The target is an alphaproteobacterial antitoxin SocA-like Panacea domain-containing protein, or possibly one domain of it. The site is a largely helical surface that also takes in a short loop and the C-terminal tail of the chain shown.

Target sequence: MAAWSAEIANEFIRRAAAENRALTQMQLQKLVYIAHGWNLAINGEKLTHDDPQAWDYGPVYRDLWEALRAYGRAPVTREIRNGEYLPGVLDDETAGAPARARLGEDEQAIIDRVYQNYGRFHAFKLSALTHEPDTPWTQVYGEGSGRFHEINPEKIRQYFLDLAARQAA

The binder is a nanobody, numbered sequentially rather than by an antibody scheme, and starts as: EVQLQASGGGLVQPGGSLRLSCAASGITISGYAMSWYRQAPGKQREVVATIGIFGATNYQDSVEGRFTISRDMAKNTVYLQMNSLKPEDTAVYFCNALTISENFPSYWGQGTQVTVSS

Modelled complex:
Amino acid sequence: MAAWSAEIANEFIRRAAAENRALTQMQLQKLVYIAHGWNLAINGEKLTHDDPQAWDYGPVYRDLWEALRAYGRAPVTREIRNGEYLPGVLDDETAGAPARARLGEDEQAIIDRVYQNYGRFHAFKLSALTHEPDTPWTQVYGEGSGRFHEINPEKIRQYFLDLAARQAA
Amino acid sequence: EVQLQASGGGLVQPGGSLRLSCAASGITISGYAMSWYRQAPGKQREVVATIGIFGATNYQDSVEGRFTISRDMAKNTVYLQMNSLKPEDTAVYFCNALTISENFPSYWGQGTQVTVSS
């Protein structure tokens, strides 16, 4: 079942905190996007309910960006609370609690593997999967005409399937 | 040793049908996302259909409504039913198995030729 981008970001924030590390917003944006892509490729369904948008420097989840904007470039030091992003405001009973998704074992396995494979990379190394030529971002952004448009899940799924295919064992 | 054996290709007239099979050994397909790819001469290999670990199916826009991916767990086999075939469907077709282990490894089968010509 899909979750909001802020809830998936919290999954990464917690994993980093368990290792005494903090991630920046840019790392979180890319990790959430990458997890969404692998979930589409392997489980066949969206991980994030909200679609990423084509911004000038890569795919961005708008509501996640708003929730984390106060950090600027500094590391994110705590989990996002339900009242701190627009979809979370709709749940008054949990408004002050950390945003938490109800994830099955299959979604958790994707997030675990993504964190293991990508969680220690600086944001610029992550950009090759999210922002470089021949990515879903490029197909939507164009030369700027697609700025702020949502990136279609089918384009993302095809990209990650093709990426896996090039890494054949 | 993982092996994926694709078969069922052939020559067919436009509007015809073919059924491709991909028999797997060395893996159990229920633990893998199974995909069909195709590659036309001089073109890049592209995914046309995928069935996820829990059975969700996804199709390339150009084949949706015409192609159906399915699997038979007892035979450890994935199928691609191809209906209303067009000349642009002419390609070598490959099956692929992908799982959520370290580095997201995938495995390729040998291809089977599909030719659609009038």
């Amino acid at each position: 079942m899909a979750a909001w981008s802020a809830e998936i970001a919290n999954e990464f924030i917690r994993r980093a905190a368990a290792e005494n590390r903090a991630l920046t917003q840019m790392q979180l944006q890319k990790l959430v996007y990458i997890a969404h892509g692998w979930n589409l490729a392997i489980n066949g369904e969206k991980l994030t309910h909200d679609d990423p948008q084509a911004w000038d420097y890569g795919p961005v989840y708008r509501d996640l960006w708003e929730a984390l904007r106060a950090y600027g470039r500094a590391p994110v030091t705590r989990e996002i609370r339900n009242g701190e992003y627009l979809p979370g405001v709709l749940d008054d009973e949990t408004a002050g609690a950390p945003a938490r998704a109800r994830l099955g074992e299959d979604e958790q396995a994707i997030i675990d593997r993504v964190y293991q494979n990508y969680g220690r990379f600086h944001a610029f190394k992550l950009s090759a999967l999210t922002h470089e030529p021949d990515t879903p971002w490029t197909q939507v952004y164009g030369e700027g005409s697609g700025r702020f448009h949502e990136i279609n899940p089918e384009k993302i799924r095809q990209y990650f399937l093709d990426l896996a295919a090039r890494q054949a064992a | 040793e993982v092996q994926l054996q694709a078969s069922g290709g052939g020559l067919v007239q436009p509007g015809g049908s073919l059924r491709l099979s991909c028999a797997a050994s060395g893996i159990t397909i229920s633990g893998y996302a199974m995909s069909w790819y195709r590659q036309a001469p001089g073109k890049q290999r592209e995914v046309v259909a995928t069935i996820g670990i829990f059975g969700a199916t996804n199709y390339q826009d150009s084949v949706e409504g015409r192609f159906t991916i399915s699997r038979d767990m007892a035979k450890n086999t994935v199928y691609l039913q191809m209906n209303s075939l067009k000349p642009e469907d002419t390609a070598v077709y490959f099956c692929n198995a992908l799982t959520i282990s370290e580095n997201f490894p995938s495995y390729w089968g040998q291809g089977t030729q599909v030719t659609v010509s009038s």

All structures and changes in binding here come from computation, not experiment. Replaced residues always belong to the nanobody, and the residues they touch belong to the target.

The first round makes the replacement Leu98→Gln in CDR3. The starting design cannot be placed reliably on the target, so the leucine has no known contacts. The change is predicted to weaken binding. The variant cannot be placed either, leaving no contacts to explain the result.

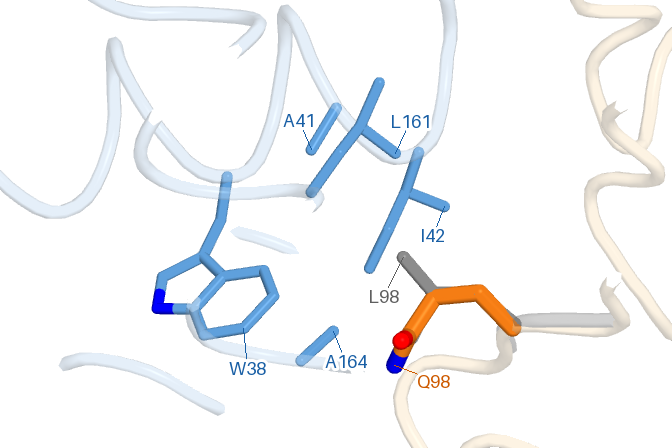
Leu98→Gln near the target's Ile42, Leu161 and Ala164, with the old side chain gray, the new one orange and target residues blue. In every panel, a dashed line is a polar contact in that particular model; a bond that most other predictions lack is treated as absent in the text.

Ile53→Val, in CDR2, also begins from the starting design, with no contacts to go on. By the model, this variant is more likely to bind, and it becomes the best design so far. It has a defined position, with Val53 resting against the target's Ile42 and sharing a backbone hydrogen bond with it. Valine is still branched and hydrophobic but one carbon smaller, which may let the backbones approach.

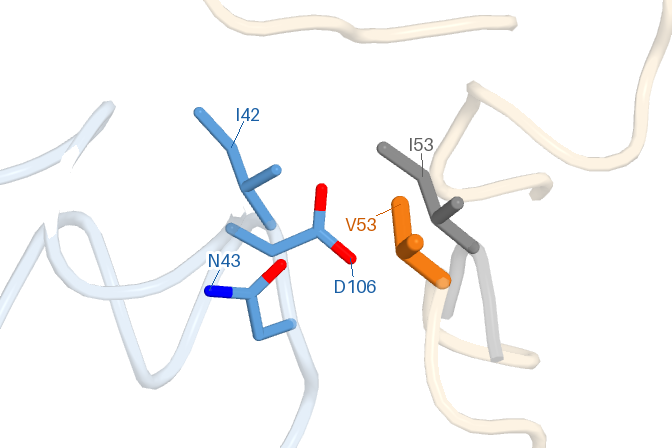
Ile53→Val with the target's Ile42, Asn43 and Asp106.

The next round combines Gly52→Leu and Phe54→Leu in CDR2 with Ser106→Gly in CDR3. Gly52 grazes the target's Ile42 and Asn43, Phe54 lies against Asn43, Glu45, Asp106 and Glu107, and Ser106 hydrogen-bonds to the backbone of Ala164. Together they are predicted to be very damaging. No reliable placement survives. Crowding at position 52 and loss of the serine hydroxyl are both plausible causes.

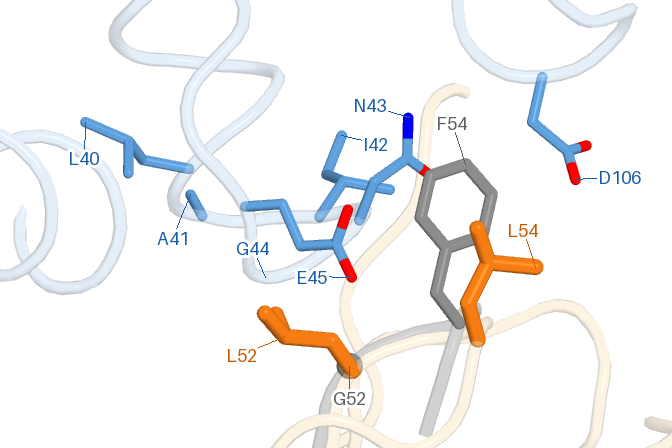
Phe54→Leu and Gly52→Leu overlaid on the earlier design's pose, near the target's Ile42, Asn43 and Glu45.

Phe104→Met replaces a CDR3 ring that sits against the target's Trp38, Ile42 and Arg113. The model rates the variant less likely to bind. Methionine keeps only the Trp38 contact, and the nanobody's Trp108 loses its hydrogen bond to the target's Ala165 backbone. A narrow, flexible chain probably covers this patch less well than a flat ring.

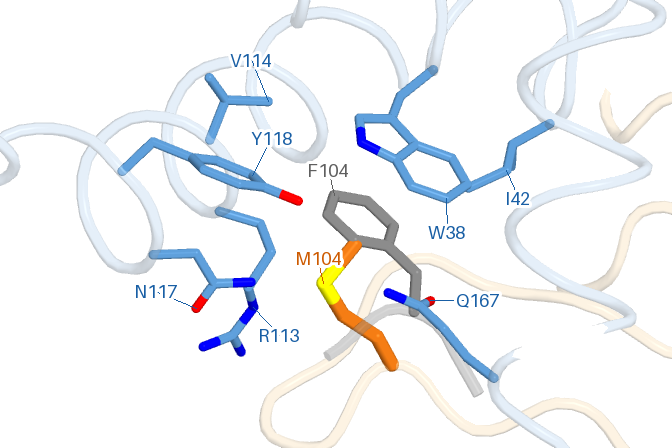
Phe104→Met with the target's Trp38, Ile42 and Arg113.

Ile100→Gly, Asn103→Ile and Tyr107→Pro come together in CDR3. Ile100 rests on the target's Ala109, Ile110 and Arg113, Asn103 brushes Asn117 and Gln167, and Tyr107 lies against Ala169. The set is predicted to weaken binding greatly, and the model cannot settle on a complex. Glycine removes a hydrophobic contact and proline constrains the backbone, but the effects cannot be separated.

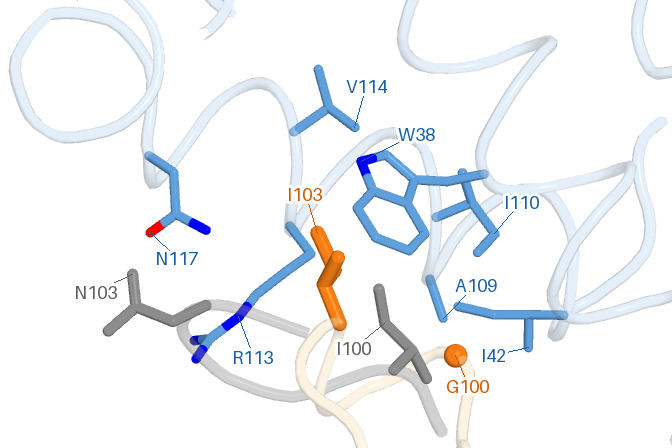
Ile100→Gly and Asn103→Ile near the target's Ala109, Ile110, Arg113 and Asn117.

Phe104→Tyr adds a hydroxyl to the ring that meets the target's Trp38, Ile42 and Arg113. By the model, this variant is far less likely to bind. Its position on the target becomes uncertain. The ring tip may have no room for another atom, or the hydroxyl may be buried without a partner.

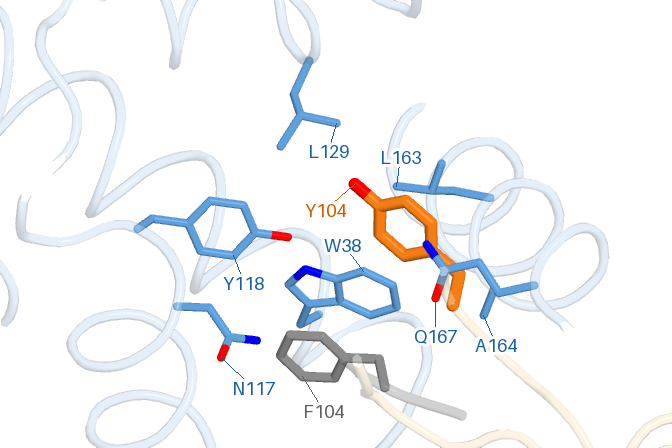
Phe104→Tyr overlaid on the earlier design's pose, near the target's Trp38, Asn117, Tyr118 and Gln167.

Another round joins Phe54→Leu, Asn58→Phe and Ile100→Pro. Phe54 covers the target's Asn43, Glu45, Asp106 and Glu107, Asn58 in CDR2 touches and hydrogen-bonds to Arg157, and Ile100 meets Ala109, Ile110 and Arg113. The combination is predicted to be tolerated, with about the same binding, and is not carried forward.

Leu54 keeps only Asn43 and Glu45, while Phe58 lies against Gly44 and Arg157 without the hydrogen bond. Pro100 holds Ala109 and Ile110, reaches Ile42 and hydrogen-bonds to Arg113 through its backbone. The nanobody's Trp108 again loses its bond to Ala165. Gains and losses may cancel.

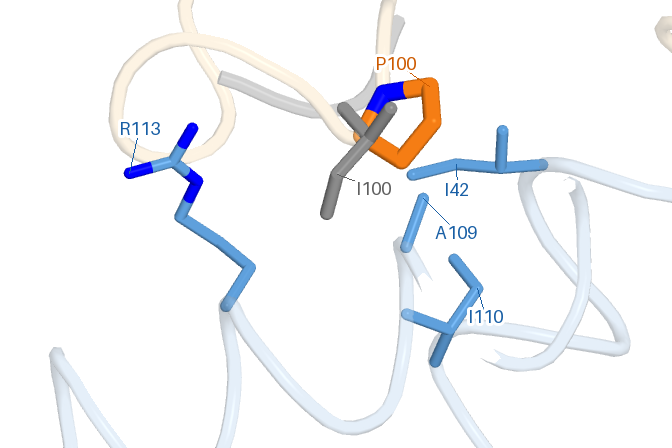
Ile100→Pro with the target's Ile42, Ala109, Ile110 and Arg113.

Asn58→Tyr, Glu102→Asp and Phe104→Gly follow. Asn58 bonds to the target's Arg157, Glu102 in CDR3 only skims Arg113 and Asn117, and Phe104 contacts Trp38, Ile42 and Arg113. The prediction is for much weaker binding, with no dependable pose. Removing the ring is a reasonable suspect, given the single replacements at 104, though the other edits may contribute.

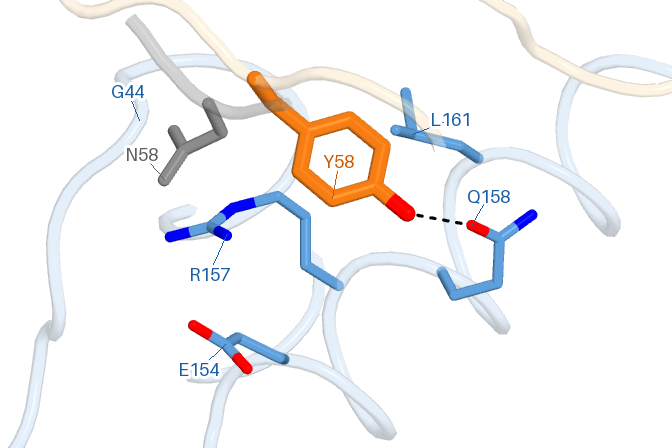
Asn58→Tyr near the target's Gly44, Glu154 and Arg157.

Leu98→Ser, Thr99→Ala and Ser101→Asp alter the start of CDR3. In the best design so far, Leu98 sits against the target's Ile42 and Ala164, while Thr99 grazes Ile42 and Ser101 grazes Arg113. This trio is predicted to be highly damaging, and the nanobody can no longer be placed with confidence. Losing leucine's hydrophobic surface could matter, but it is not isolated here.

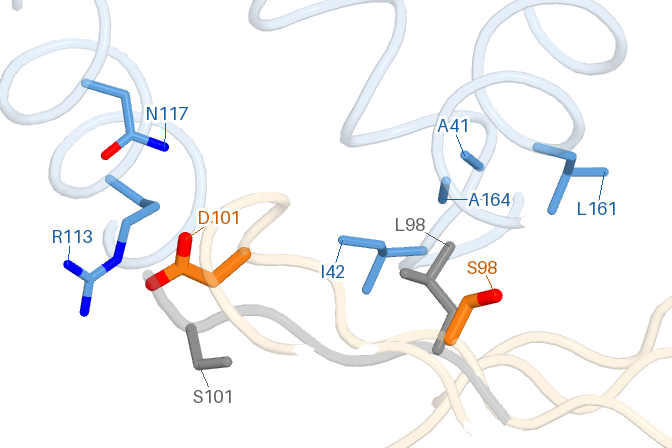
Leu98→Ser and Ser101→Asp overlaid on the earlier design's pose, near the target's Ile42, Arg113 and Ala164.

Gly52→Asp and Phe54→Leu are then tried with Pro105→Ile. Gly52 lightly touches the target's Ile42 and Asn43, Phe54 spans Asn43, Glu45, Asp106 and Glu107, and Pro105 in CDR3 has no steady partner. The model finds binding far less likely and gives no clear arrangement. Leu54 has appeared in a tolerated set, so suspicion leans toward an added charge near the target's acidic residues or a reshaped CDR3.

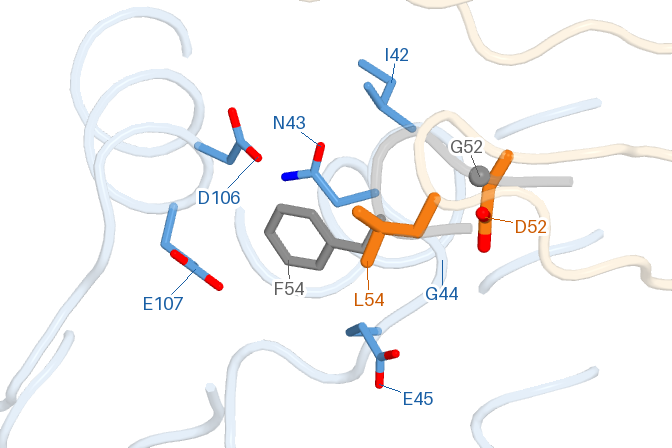
Phe54→Leu and Gly52→Asp near the target's Ile42, Asn43, Glu45 and Asp106.

Phe104→Ser puts a small polar side chain where the ring meets the target's Trp38, Ile42 and Arg113. It is predicted to weaken binding sharply, leaving the complex ill-defined. Serine presumably leaves most of this patch uncovered.

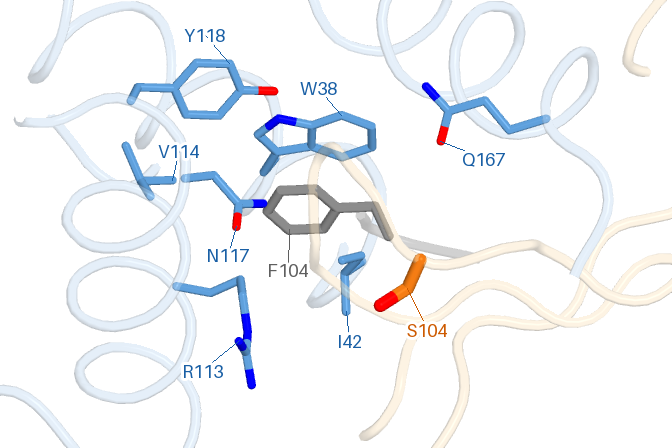
Phe104→Ser overlaid on the earlier design's pose, near the target's Trp38, Ile42 and Arg113.

Leu98→Tyr enlarges the side chain that contacts the target's Ile42 and Ala164. By the model, the variant is much less likely to bind, and it has no trustworthy placement. Taken with the glutamine and serine variants, this suggests a space suited to a medium-sized, nonpolar side chain.

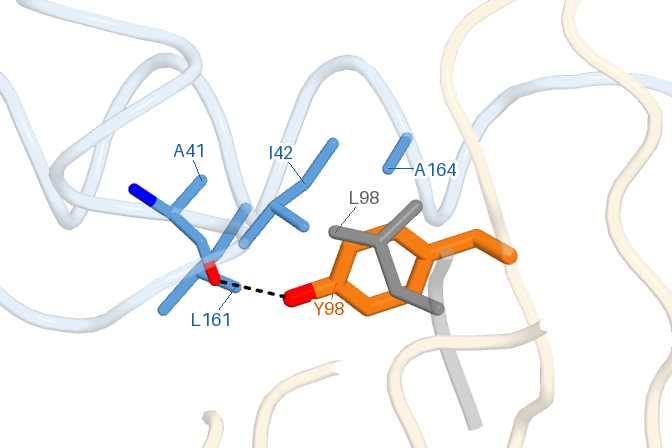
Leu98→Tyr near the target's Ala41, Ile42, Leu161 and Ala164.

Ile100→Val shortens the side chain lying on the target's Ala109, Ile110 and Arg113. This replacement is predicted to strengthen binding greatly and joins Val53 in the best design so far. Valine keeps those contacts and adds Ile42. The nanobody's Phe54 gains a backbone hydrogen bond with the target's Asn43, although Trp108 loses its bond to Ala165. A compact hydrophobic group may let the loops seat more closely, consistent with proline also reaching Ile42.

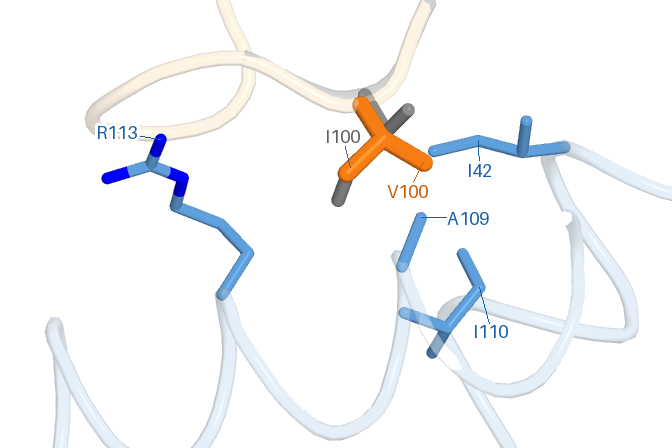
Ile100→Val with the target's Ile42, Ala109, Ile110 and Arg113.

Ser106→Phe replaces a residue that now hydrogen-bonds to the target's Ala164 backbone and, through its own backbone, to that of Ala169. The change is predicted to be severely damaging. Phenylalanine touches Ala164, Ala165 and Ala168 but makes neither bond. Elsewhere, the nanobody's Thr50, Phe104 and Tyr107 lose contact with the target's Leu161, Val114 and Ala169, respectively. The bulky ring probably pushes the surfaces out of register.

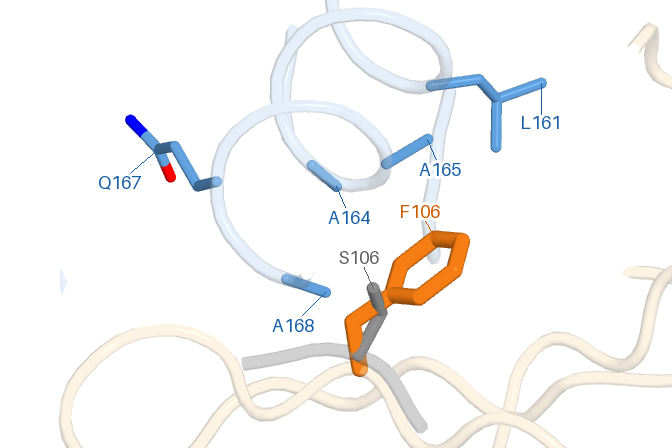
Ser106→Phe with the target's Ala164, Ala165 and Ala168.

Phe54→Asn, Glu102→Gly and Tyr107→Trp are made together. Phe54 shares a backbone hydrogen bond with the target's Asn43 and lies against it, Glu45, Asp106 and Glu107. Glu102 skims Arg113, and Tyr107 rests on Ala169. The set is predicted to be advantageous, and all three are carried forward.

Asn54 stays against Asn43 and hydrogen-bonds to its backbone and to Glu45. The Gly102 backbone bonds to Asn117, and Trp107 keeps the Ala169 contact. The nanobody's Asn58 gains a bond to the target's Gly44 backbone, while Phe104 loses touch with Val114. An amide plausibly suits the polar loop, and glycine may free CDR3 to turn, but no single edit can take the credit.

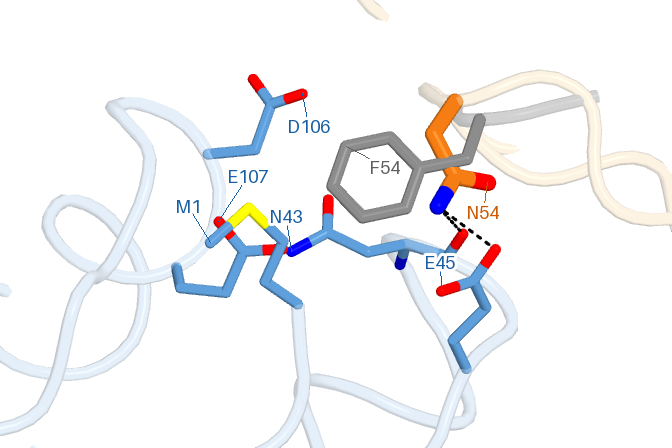
Phe54→Asn with the target's Asn43, Glu45, Asp106 and Glu107.

Ala33→Leu and Ser35→Met in CDR1 accompany Asn58→Thr. Ala33 sits against the target's Ile42, Ser35 brushes Leu161, and Asn58 touches Arg157 while bonding to the Gly44 backbone. The model makes this variant far less likely to bind and cannot place it reliably. The larger CDR1 side chains may crowd the interface, or threonine may miss asparagine's hydrogen bond.

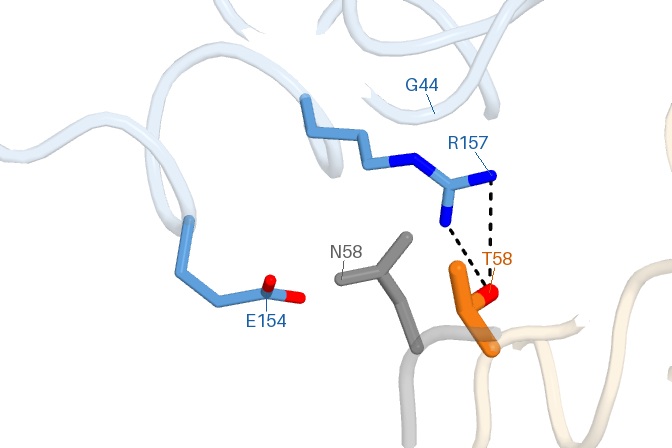
Asn58→Thr near the target's Gly44, Glu154 and Arg157.

Phe104→Ile swaps the ring for a branched aliphatic group. Phe104 contacts the target's Trp38, Ile42 and Arg113, and its backbone bonds to Gln167. Binding is predicted to weaken greatly. Isoleucine keeps Trp38 and Arg113 but loses Ile42 and Gln167. The backbones of the nanobody's Val100 and Gly102 gain bonds to Arg113, yet Val100 leaves Ile42, Gly102 loses its bond to Asn117 and Asn54 loses its bond to Glu45. Hydrophobicity alone seems insufficient without the ring's shape.

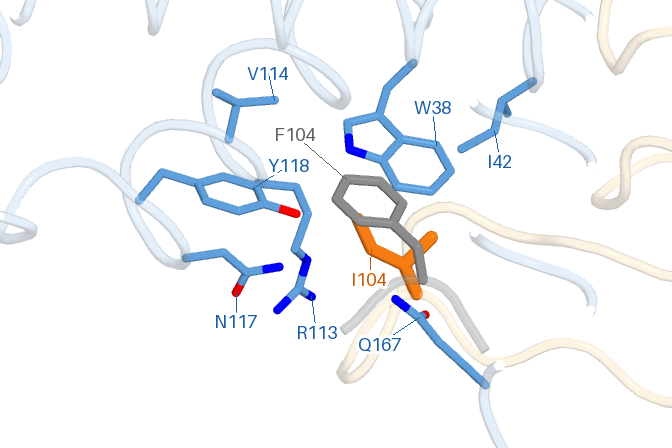
Phe104→Ile with the target's Trp38, Ile42, Arg113 and Gln167.

The best design overall carries Ile53→Val, Phe54→Asn, Ile100→Val, Glu102→Gly and Tyr107→Trp. By the model, it is far more likely to bind than the start, and its interface is predicted with confidence.

Final sequence: EVQLQASGGGLVQPGGSLRLSCAASGITISGYAMSWYRQAPGKQREVVATIGVNGATNYQDSVEGRFTISRDMAKNTVYLQMNSLKPEDTAVYFCNALTVSGNFPSWWGQGTQVTVSS

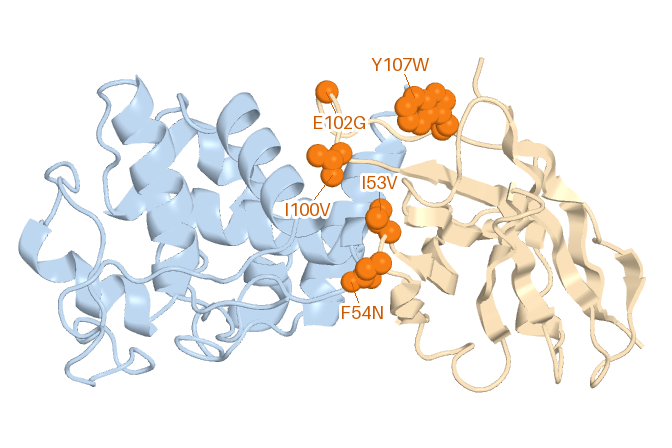
The whole final complex, with the target pale blue, the nanobody pale orange and side chains that differ from the start as orange spheres.

The predictions favor a close hydrophobic fit around the target's Ile42, supplied by the nanobody's Ala33, Val53, Leu98, Val100 and Phe104. Valine is preferred to isoleucine at 53 and especially at 100, which also covers the target's Ala109, Ile110 and Arg113. Position 98 favors leucine, and 104 favors phenylalanine against the target's Trp38 over every alternative tried.

Around that core, the predictions favor hydrogen bonds. The nanobody's Asn54 and Asn58 engage the target's loop from Asn43 to Glu45, and the Gly102 backbone meets Asn117, although the support for Asn54 and Gly102 comes from a combined round. A small, polar Ser106 bonds to the target's Ala164 and Ala169 backbones, with Pro105 and Trp107 also resting on Ala169. The untested framework residues Tyr37 and Val47 engage the target's Leu161, and Trp108 meets Ala165.

The predictions argue against replacing Phe104, putting polar or aromatic side chains at 98, or adding a bulky ring at 106. Enlarging the nanobody's Gly52, Ala33 or Ser35 also looks risky, though those changes were only tried alongside others.